# Nanobody variants against a Thalassospira xianhensis cytoplasmic protein

The target is a cytoplasmic protein from Thalassospira xianhensis, possibly a single domain of it.

Target sequence: MQNIESPWTTASLKTAFEESSLIDSEEFKVEIVDGASPVLKVTANEFGDIELYVSVVEEQILTSVLLCKRSDIAEQAELEGMMLRNHKTILPLSAFGITTVAGEEWYEIFGAMSARSPISAFVTEVRTIANNAVEVVTELLADLMVQQAA

Starting nanobody, numbered sequentially along the chain: QVQLVESGGGLVQAGGSLRLSCAASESTFSTYIMGWFRQAPGPEREFVATILKSGRRTYYRNSVKGRFTISRDNAKNTVYLQMNNMKPEDTAVYYCAAIKLGKTGPLYATFYWGQGTQVTVSS

Structure prediction before any mutation:
């Protein structure tokens, strides 16, 4: 695989991901979600069946996992401040963000990389973001469980 | 709804070991992420360890890494926590949890809790 001269497309990235020997048995399932701009939906079966969305736009691959709607958080400013101050330290290869889906704002973990990256870098990115999502949920839910403990 | 029953708690001297077990009531055990949490006087309930459905991936609180090991036996619907080199600060009620993440929004997770088992580490 030589990616110096040609960036991945959504279709070629899907094929390369599915054919990669770096993916464990039943770790991920990938499908194209058609629309004005097709995207990949990656179901991370090993990571609690969470769904990641991958878009390829010219020179960039964007990978995202939606965490929750912004409107469901009471103390938005406090949470956003914590995210911005800490994501460099606690989210390898990714960051927290806010993105709009169907007119609603969502908190996300996302990563951006060159569309000319080798497939091994993309596999690492997807796996890392899936893992980051599980870790964030585990730590955040522990805090919530303390507040709700009976 | 899954029912969880912890066992294996008790009194141990510092440096000792205990193994906790958590038996689940449902054949769908293999579809849950499983975890151990603990609650001690002073600190609130805290994450200890989680294990993904296949048992292939595990996550640990930093203070227990290298000392505690979570494992699961999906054929027996059981999750375990092997606790070695125990310290007085490990004293807590330990809770088993079955966890189902939201697919699009994992923060919309559902937790099912056991009743807890007391672990006391004497100095």
């Amino acid at each position: 695989m030589q990616n110096i001269e040609s960036p991945w497309t959504t279709a070629s990235l899907k094929t390369a991901f599915e054919e990669s020997s770096l993916i464990d048995s039943e770790e991920f399932k990938v499908e194209i979600v058609d629309g004005a701009s097709p995207v990949l939906k990656v179901t991370a079966n090993e990571f609690g069946d969470i769904e990641l969305y991958v878009s390829v736009v010219e020179e960039q691959i964007l990978t995202s996992v939606l965490l929750c709607k912004r409107s469901d958080i009471a103390e938005q400013a406090e949470l956003e401040g914590m995210m911005l101050r800490n994501h460099k330290t606690i989210l390898p290869l990714s960051a927290f963000g806010i993105t709009t889906v169907a007119g609603e704002e969502w908190y996300e973990i996302f990563g951006a990389m060159s569309a000319r990256s080798p497939i091994s870098a993309f596999v690492t990115e997807v796996r890392t973001i899936a893992n980051n999502a599980v870790e964030v949920v585990t730590e955040l839910l522990a805090d919530l469980m303390v507040q709700q403990a009976a | 709804q899954v029912q969880l029953v912890e066992s294996g708690g008790g009194l141990v001297q510092a440096g000792g070991s205990l193994r906790l077990s958590c038996a689940a009531s449902e054949s769908t055990f293999s579809t849950y992420i499983m975890g151990w949490f603990r609650q001690a006087p002073g600190p609130e309930r805290e994450f200890v360890a989680t294990i993904l459905k296949s048992g292939r991936r595990t996550y640990y609180r930093n203070s227990v890494k290298g000392r505690f090991t979570i494992s699961r036996d999906n054929a027996k619907n059981t999750v375990y926590l092997q606790m070695n080199n125990m310290k007085p600060e490990d004293t807590a009620v330990y809770y088993c949890a079955a966890i189902k993440l939201g697919k699009t929004g994992p923060l919309y997770a559902t937790f099912y809790w056991g009743q807890g088992t007391q672990v006391t580490v004497s100095s």

All structures and changes in binding described here come from computation, not measurement.

## 1. Y108F

Y108F, in the binder's CDR3, is predicted to diminish binding. Tyr108 rests against the target's Cys68, Asp72 and Trp106, and hydrogen-bonds to Asp72 and the Lys69 backbone. Phenylalanine loses both bonds and lies against the target's Leu67 and Met145 instead, while the whole pose shifts. Since only a hydroxyl is removed, that group probably holds the ring in place.

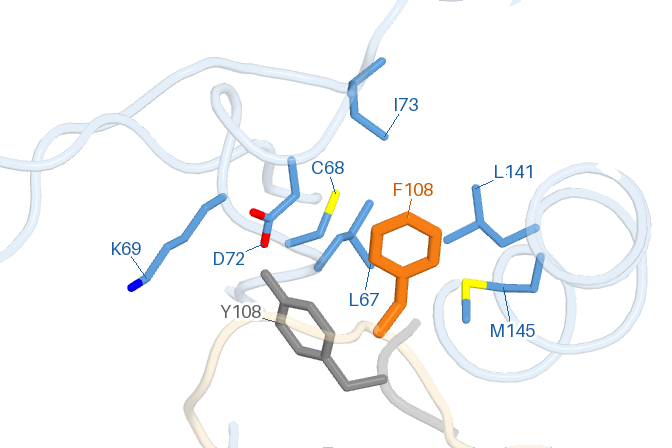
Y108F with the old side chain in gray, the new one in orange and target residues, including Leu67, Lys69, Asp72 and Met145, in blue. Here and below, any dashes link polar atoms that lie close in one sampled model; a bond that most other predictions lack is treated as absent in the text.

## 2. Y108F/F111V

The CDR3 pair Y108F/F111V underperforms the parent sequence in silico. Phe108 only grazes the target's Asp72, and the smaller Val111 keeps contact with the target's Leu141 but no longer reaches Met145. Y108F is unfavorable alone, so the effect of F111V remains unclear.

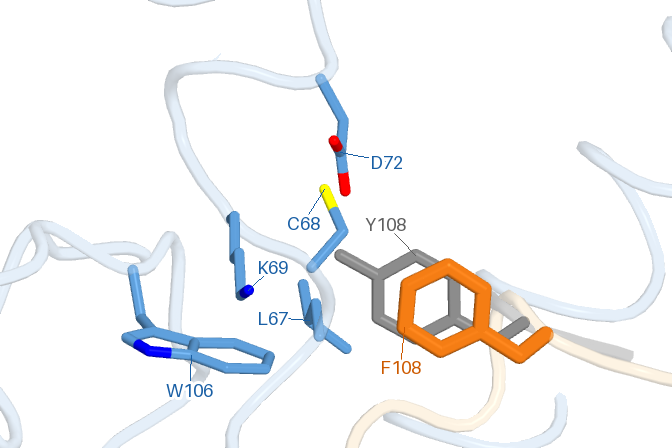
The Y108F edit beside target residues Cys68, Lys69, Asp72 and Trp106.

## 3. Y108R

Y108R is predicted to be deleterious. Arginine could in principle pair with the target's Asp72, but here it finds no stable partner, and the tyrosine's packing and hydrogen bonds disappear. A flexible, charged chain seems a poor substitute for a rigid ring with a polar tip.

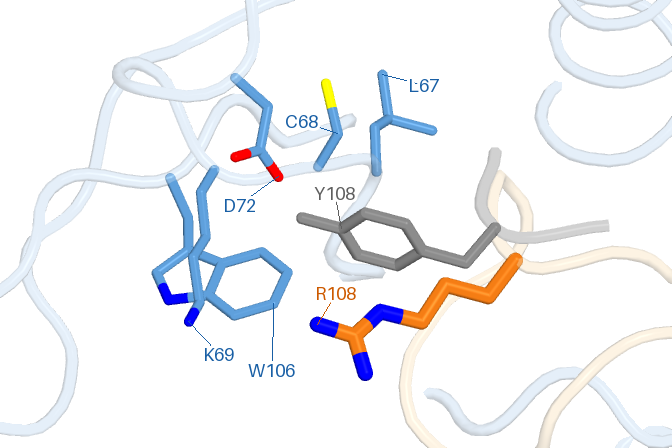
Y108R with target residues Cys68, Lys69, Asp72 and Trp106.

## 4. S54K

In CDR2, S54K is predicted to be neutral. Serine's hydrogen bond to Glu46, on a target loop, becomes a salt bridge with some packing, while the binder's Leu52 loses contact with that same glutamate. Trading one polar interaction for another may leave little net gain, and the parent sequence is kept.

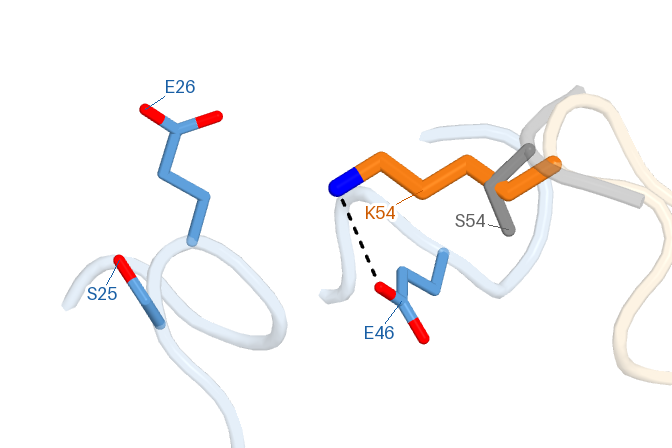
S54K near target residues Ser25, Glu26 and Glu46.

## 5. L52F/G105L

Combining L52F in CDR2 with G105L in CDR3 is predicted to diminish binding sharply. In the parent sequence, Leu52 lies against the target's Glu46 and Phe47, and Gly105 forms a backbone hydrogen bond with the target's Leu66. The variant cannot be placed on the target with confidence. Both edits add bulk and could crowd the interface, but neither can be singled out.

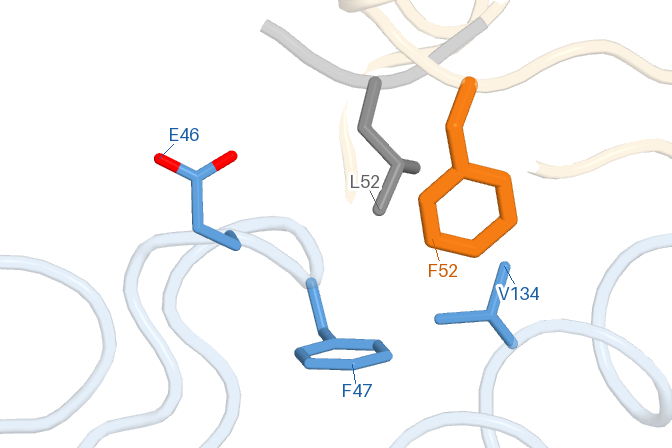
L52F with target residues Glu46, Phe47 and Val134.

## 6. K53R/S54K

K53R/S54K, both in CDR2, is predicted to boost binding. Arg53 retains lysine's salt bridge with the target's Asp49, and adds packing against Gly48 and a hydrogen bond to the Asn45 backbone. The binder's Lys54 pairs with the target's Glu26, whereas serine bonded to Glu46, which now forms a salt bridge with the binder's Arg57.

Arginine's broad guanidinium group can serve several partners, which plausibly suits this acidic surface. Because S54K alone is neutral, the gain likely comes from K53R or from the two together. This variant becomes the parent sequence.

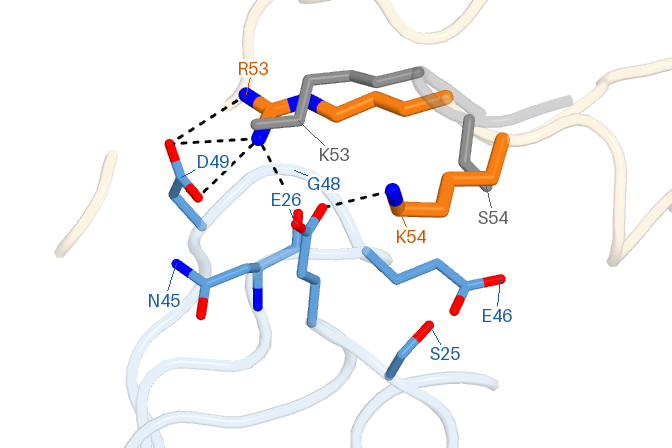
K53R/S54K among target residues Glu26, Asn45, Glu46, Gly48 and Asp49.

## 7. L52E/P106A

L52E in CDR2 with P106A in CDR3 underperforms in silico. Glu52 loses leucine's contact with the target's Phe47 and sits against Glu46, bringing like charges together. Ala106 gains backbone hydrogen bonds with the target's Leu66 and Leu67, but gives up proline's packing on Ile50, Val65 and Leu67. Repulsion, lost packing or both could be responsible.

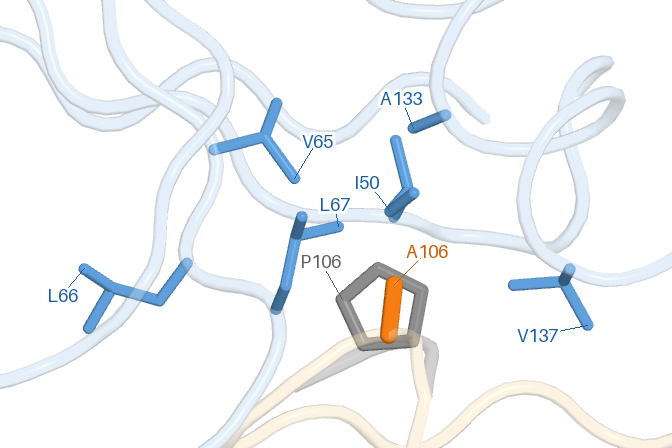
The P106A edit with target residues Ile50, Val65, Leu66 and Leu67.

## 8. P106G

P106G is predicted to be strongly deleterious. Glycine merely brushes the target's Leu66, Leu67 and Trp106, and the binder's Leu107 takes over proline's contacts with the target's Ile50 and Val65. CDR2 also loses contacts with the target's Ser25 and Glu46. Removing the side chain probably both vacates a hydrophobic site and loosens the loop.

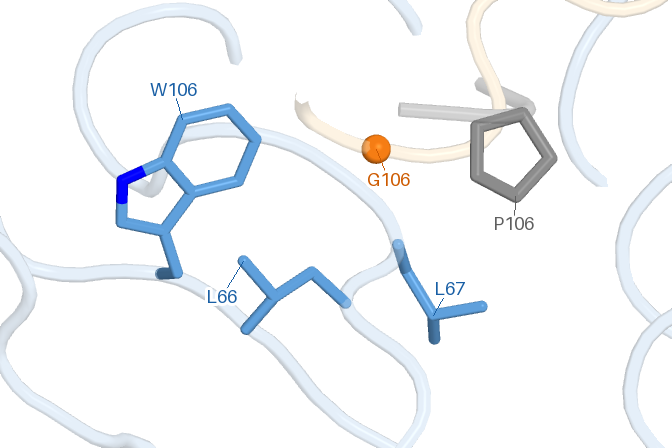
P106G, with the old binder laid onto the new pose, near target residues Leu66, Leu67 and Trp106.

## 9. Y108G

A drop in binding is predicted for Y108G. Glycine has no lasting contact with the target, so the ring's packing on the target's Cys68 and Trp106 goes, along with the bonds to Lys69 and Asp72. Taken with the phenylalanine and arginine variants, this suggests that the site favors a ring and a hydroxyl together.

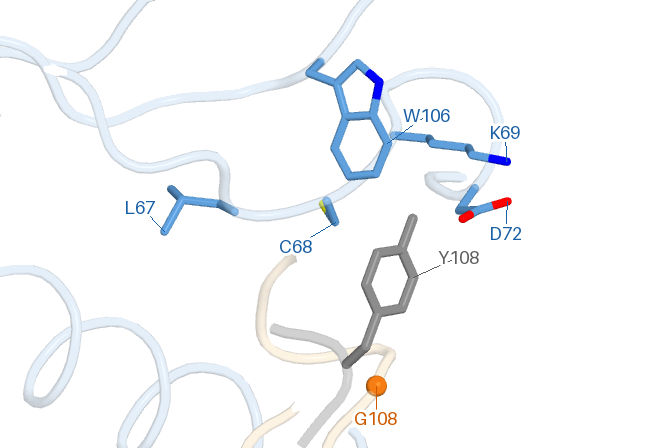
Y108G beside target residues Cys68, Lys69, Asp72 and Trp106.

## 10. K103R

The CDR3 edit K103R leaves predicted binding essentially unchanged. Lys103 lies against Glu51, on a target strand, and shares a backbone hydrogen bond with it. Arginine replaces these contacts with a salt bridge to the target's Glu51 and packing on Asp49. The exchange appears roughly even, and the edit is not carried forward.

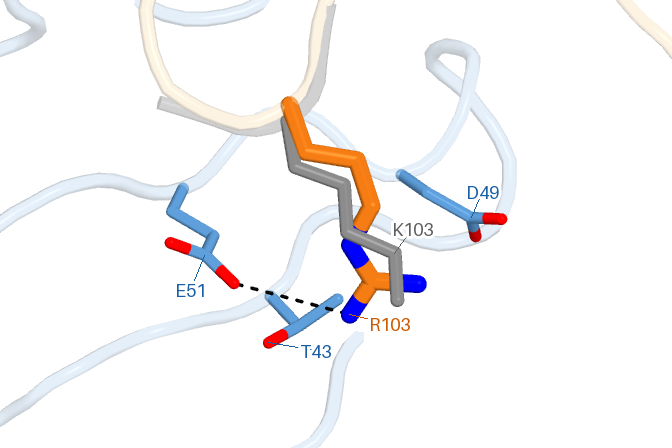
K103R with target residues Thr43, Asp49 and Glu51.

## 11. G102V

With G102V in CDR3, the binder underperforms badly in silico. Gly102 only skims the target's Ile50, and valine makes no consistent contact, so local contacts do not explain the size of the loss. Elsewhere, the binder's Phe47, Thr50 and Leu101 lose packing on the target helix bearing Val137 and Thr138. Glycine may permit a loop shape that a branched residue cannot adopt.

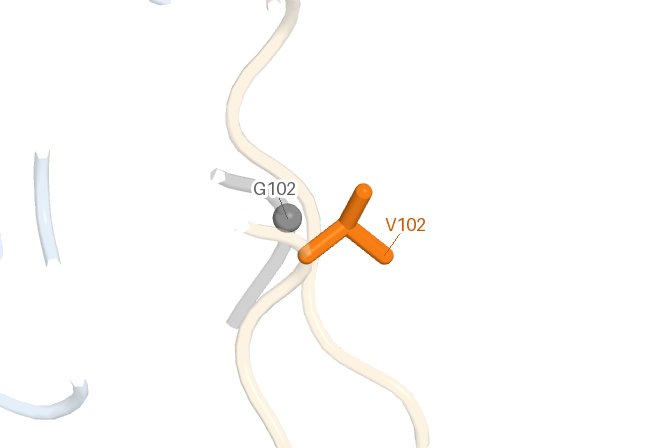
G102V, with no target residue close enough to be drawn.

## 12. P106V

P106V is predicted to be beneficial. Proline packs against the target's Ile50, Val65 and Leu67; valine keeps Ile50 and Leu67, reaches Val137 and adds backbone hydrogen bonds with Leu66 and Leu67. The binder's Lys103 loses its backbone bond to the target's Glu51.

Unlike proline, valine has a backbone NH to offer the target strand. Alanine forms such bonds too in the unfavorable L52E/P106A variant, but without the packing, so valine's advantage may lie in supplying both. P106V joins the parent sequence.

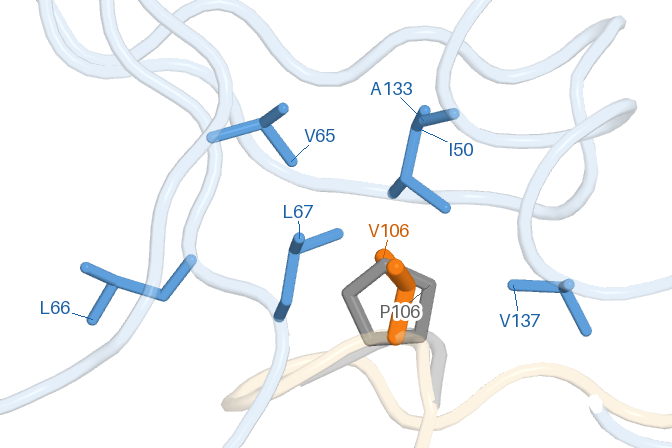
P106V among target residues Ile50, Val65, Leu66, Leu67 and Val137.

## 13. V106N/L107T

A large loss of binding is predicted for V106N/L107T in CDR3. Asn106 abandons valine's hydrophobic contacts and backbone bonds, and touches the target's Trp106 instead. Thr107 gives up leucine's packing on the target's Leu67, Cys68 and Val137 and its backbone bond with Leu67, moving to Ile50 and the Leu66 backbone. Polar side chains likely suit this nonpolar patch poorly, though each edit's share is unknown.

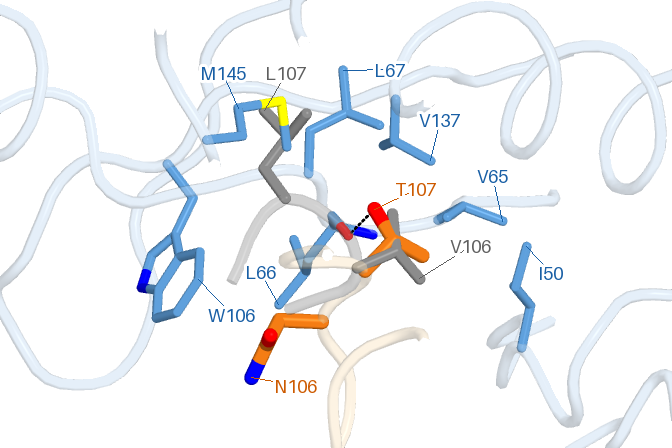
V106N/L107T, with the old binder laid onto the new pose, near target residues Ile50, Leu66, Leu67, Trp106 and Val137.

## 14. A109L

A109L, also in CDR3, is predicted to diminish binding. Alanine scarcely reaches the target's Val137, whereas leucine packs against both Val137 and Leu141. In CDR2, however, Leu52, Arg53 and Arg56 lose contacts with the target's Val134, Gly48 and Ser25, respectively. The extra bulk may nudge the binder out of position, costing more than it gains locally.

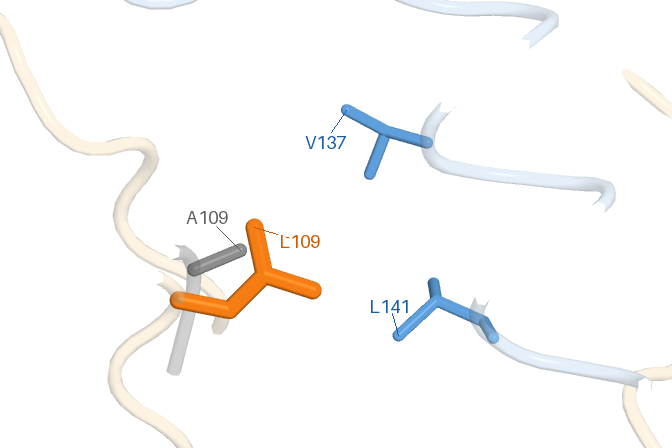
A109L facing target residues Val137 and Leu141.

## 15. R56G

The CDR2 variant R56G underperforms in silico. Arg56 hydrogen-bonds to the target's Ser25 backbone and forms a salt bridge with Glu46; glycine does neither. The neighboring Arg57 also loses its salt bridges with the target's Asp24 and Glu46. Although the binder's Lys54 picks up one with the target's Glu46, Arg56 appears to support a wider network of charge pairs.

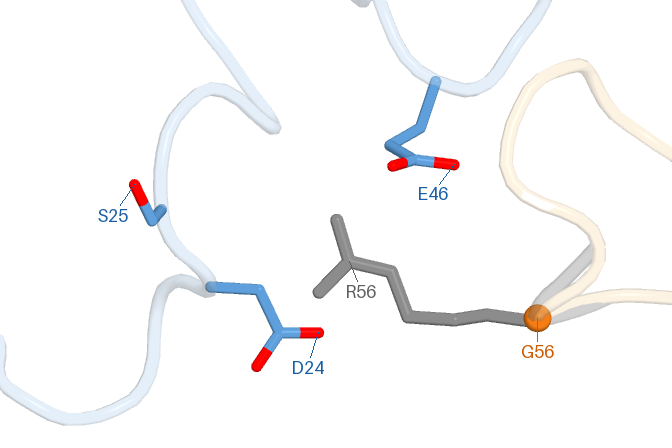
R56G with target residues Asp24, Ser25 and Glu46.

## 16. L52K

L52K in CDR2 is predicted to boost binding. Lysine preserves leucine's packing on the target's Glu46, Phe47 and Val134, and adds a hydrogen bond to Asn131 and a salt bridge with Glu135 on the helix. The binder's Tyr59 releases the target's Asn131, while its Thr50 gains a hydrogen bond to the target's Glu135. Lysine's hydrocarbon stem seems to stand in for leucine while its charged tip reaches new partners. The edit is kept.

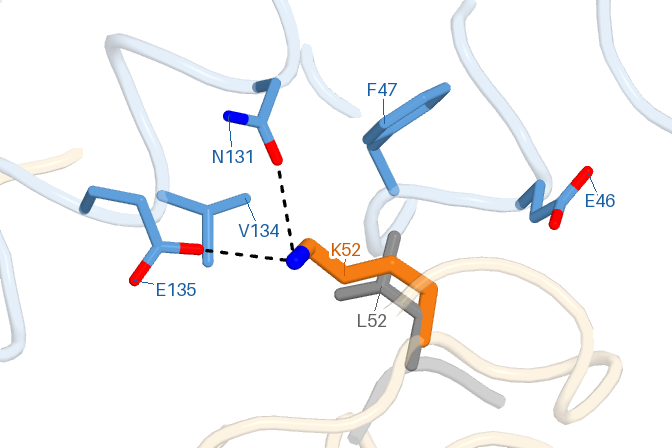
L52K among target residues Glu46, Phe47, Asn131, Val134 and Glu135.

## The final design and what the target favors

The best design carries L52K/K53R/S54K/P106V. It far outperforms the starting nanobody in silico, and its interface is predicted with confidence.

Final sequence: QVQLVESGGGLVQAGGSLRLSCAASESTFSTYIMGWFRQAPGPEREFVATIKRKGRRTYYRNSVKGRFTISRDNAKNTVYLQMNNMKPEDTAVYYCAAIKLGKTGVLYATFYWGQGTQVTVSS

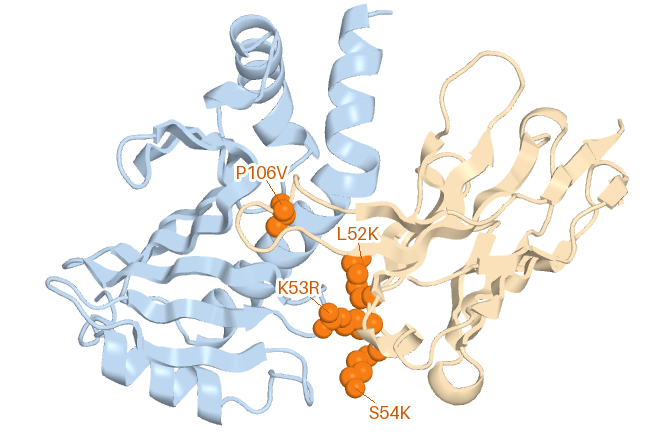
The final complex, with the target in pale blue, the binder in pale orange and side chains that differ from the start as orange spheres.

The predictions favor a positively charged CDR2 facing the target's Asp24, Glu26, Glu27, Glu46, Asp49 and Glu135. Binder position 52 suits lysine, which both packs and pairs charges, and position 56 suits arginine. Arg53 and Lys54 are favored as a pair, with Arg57 contributing further salt bridges. A new salt bridge is not enough in itself, as S54K alone and K103R show.

In CDR3, the predictions favor a compact hydrophobic residue with a free backbone NH at position 106. Val106 and Leu107 bond to the target strand at Leu66 and Leu67 while covering the nonpolar patch around Ile50, Leu67 and Val137. Position 108 favors tyrosine, which links to the target's Lys69 and Asp72. The binder's Ile33, Phe37, Phe47, Leu101 and Phe111 add packing along the target helix.

The computed outcomes argue against replacing the binder's Tyr108, putting glycine at 56 or 106, or adding bulk at 102 or 109. Polar residues at 106 and 107, larger ones at 52 and 105, and glutamate at 52 with alanine at 106 are also disfavored, although that evidence comes only from paired edits.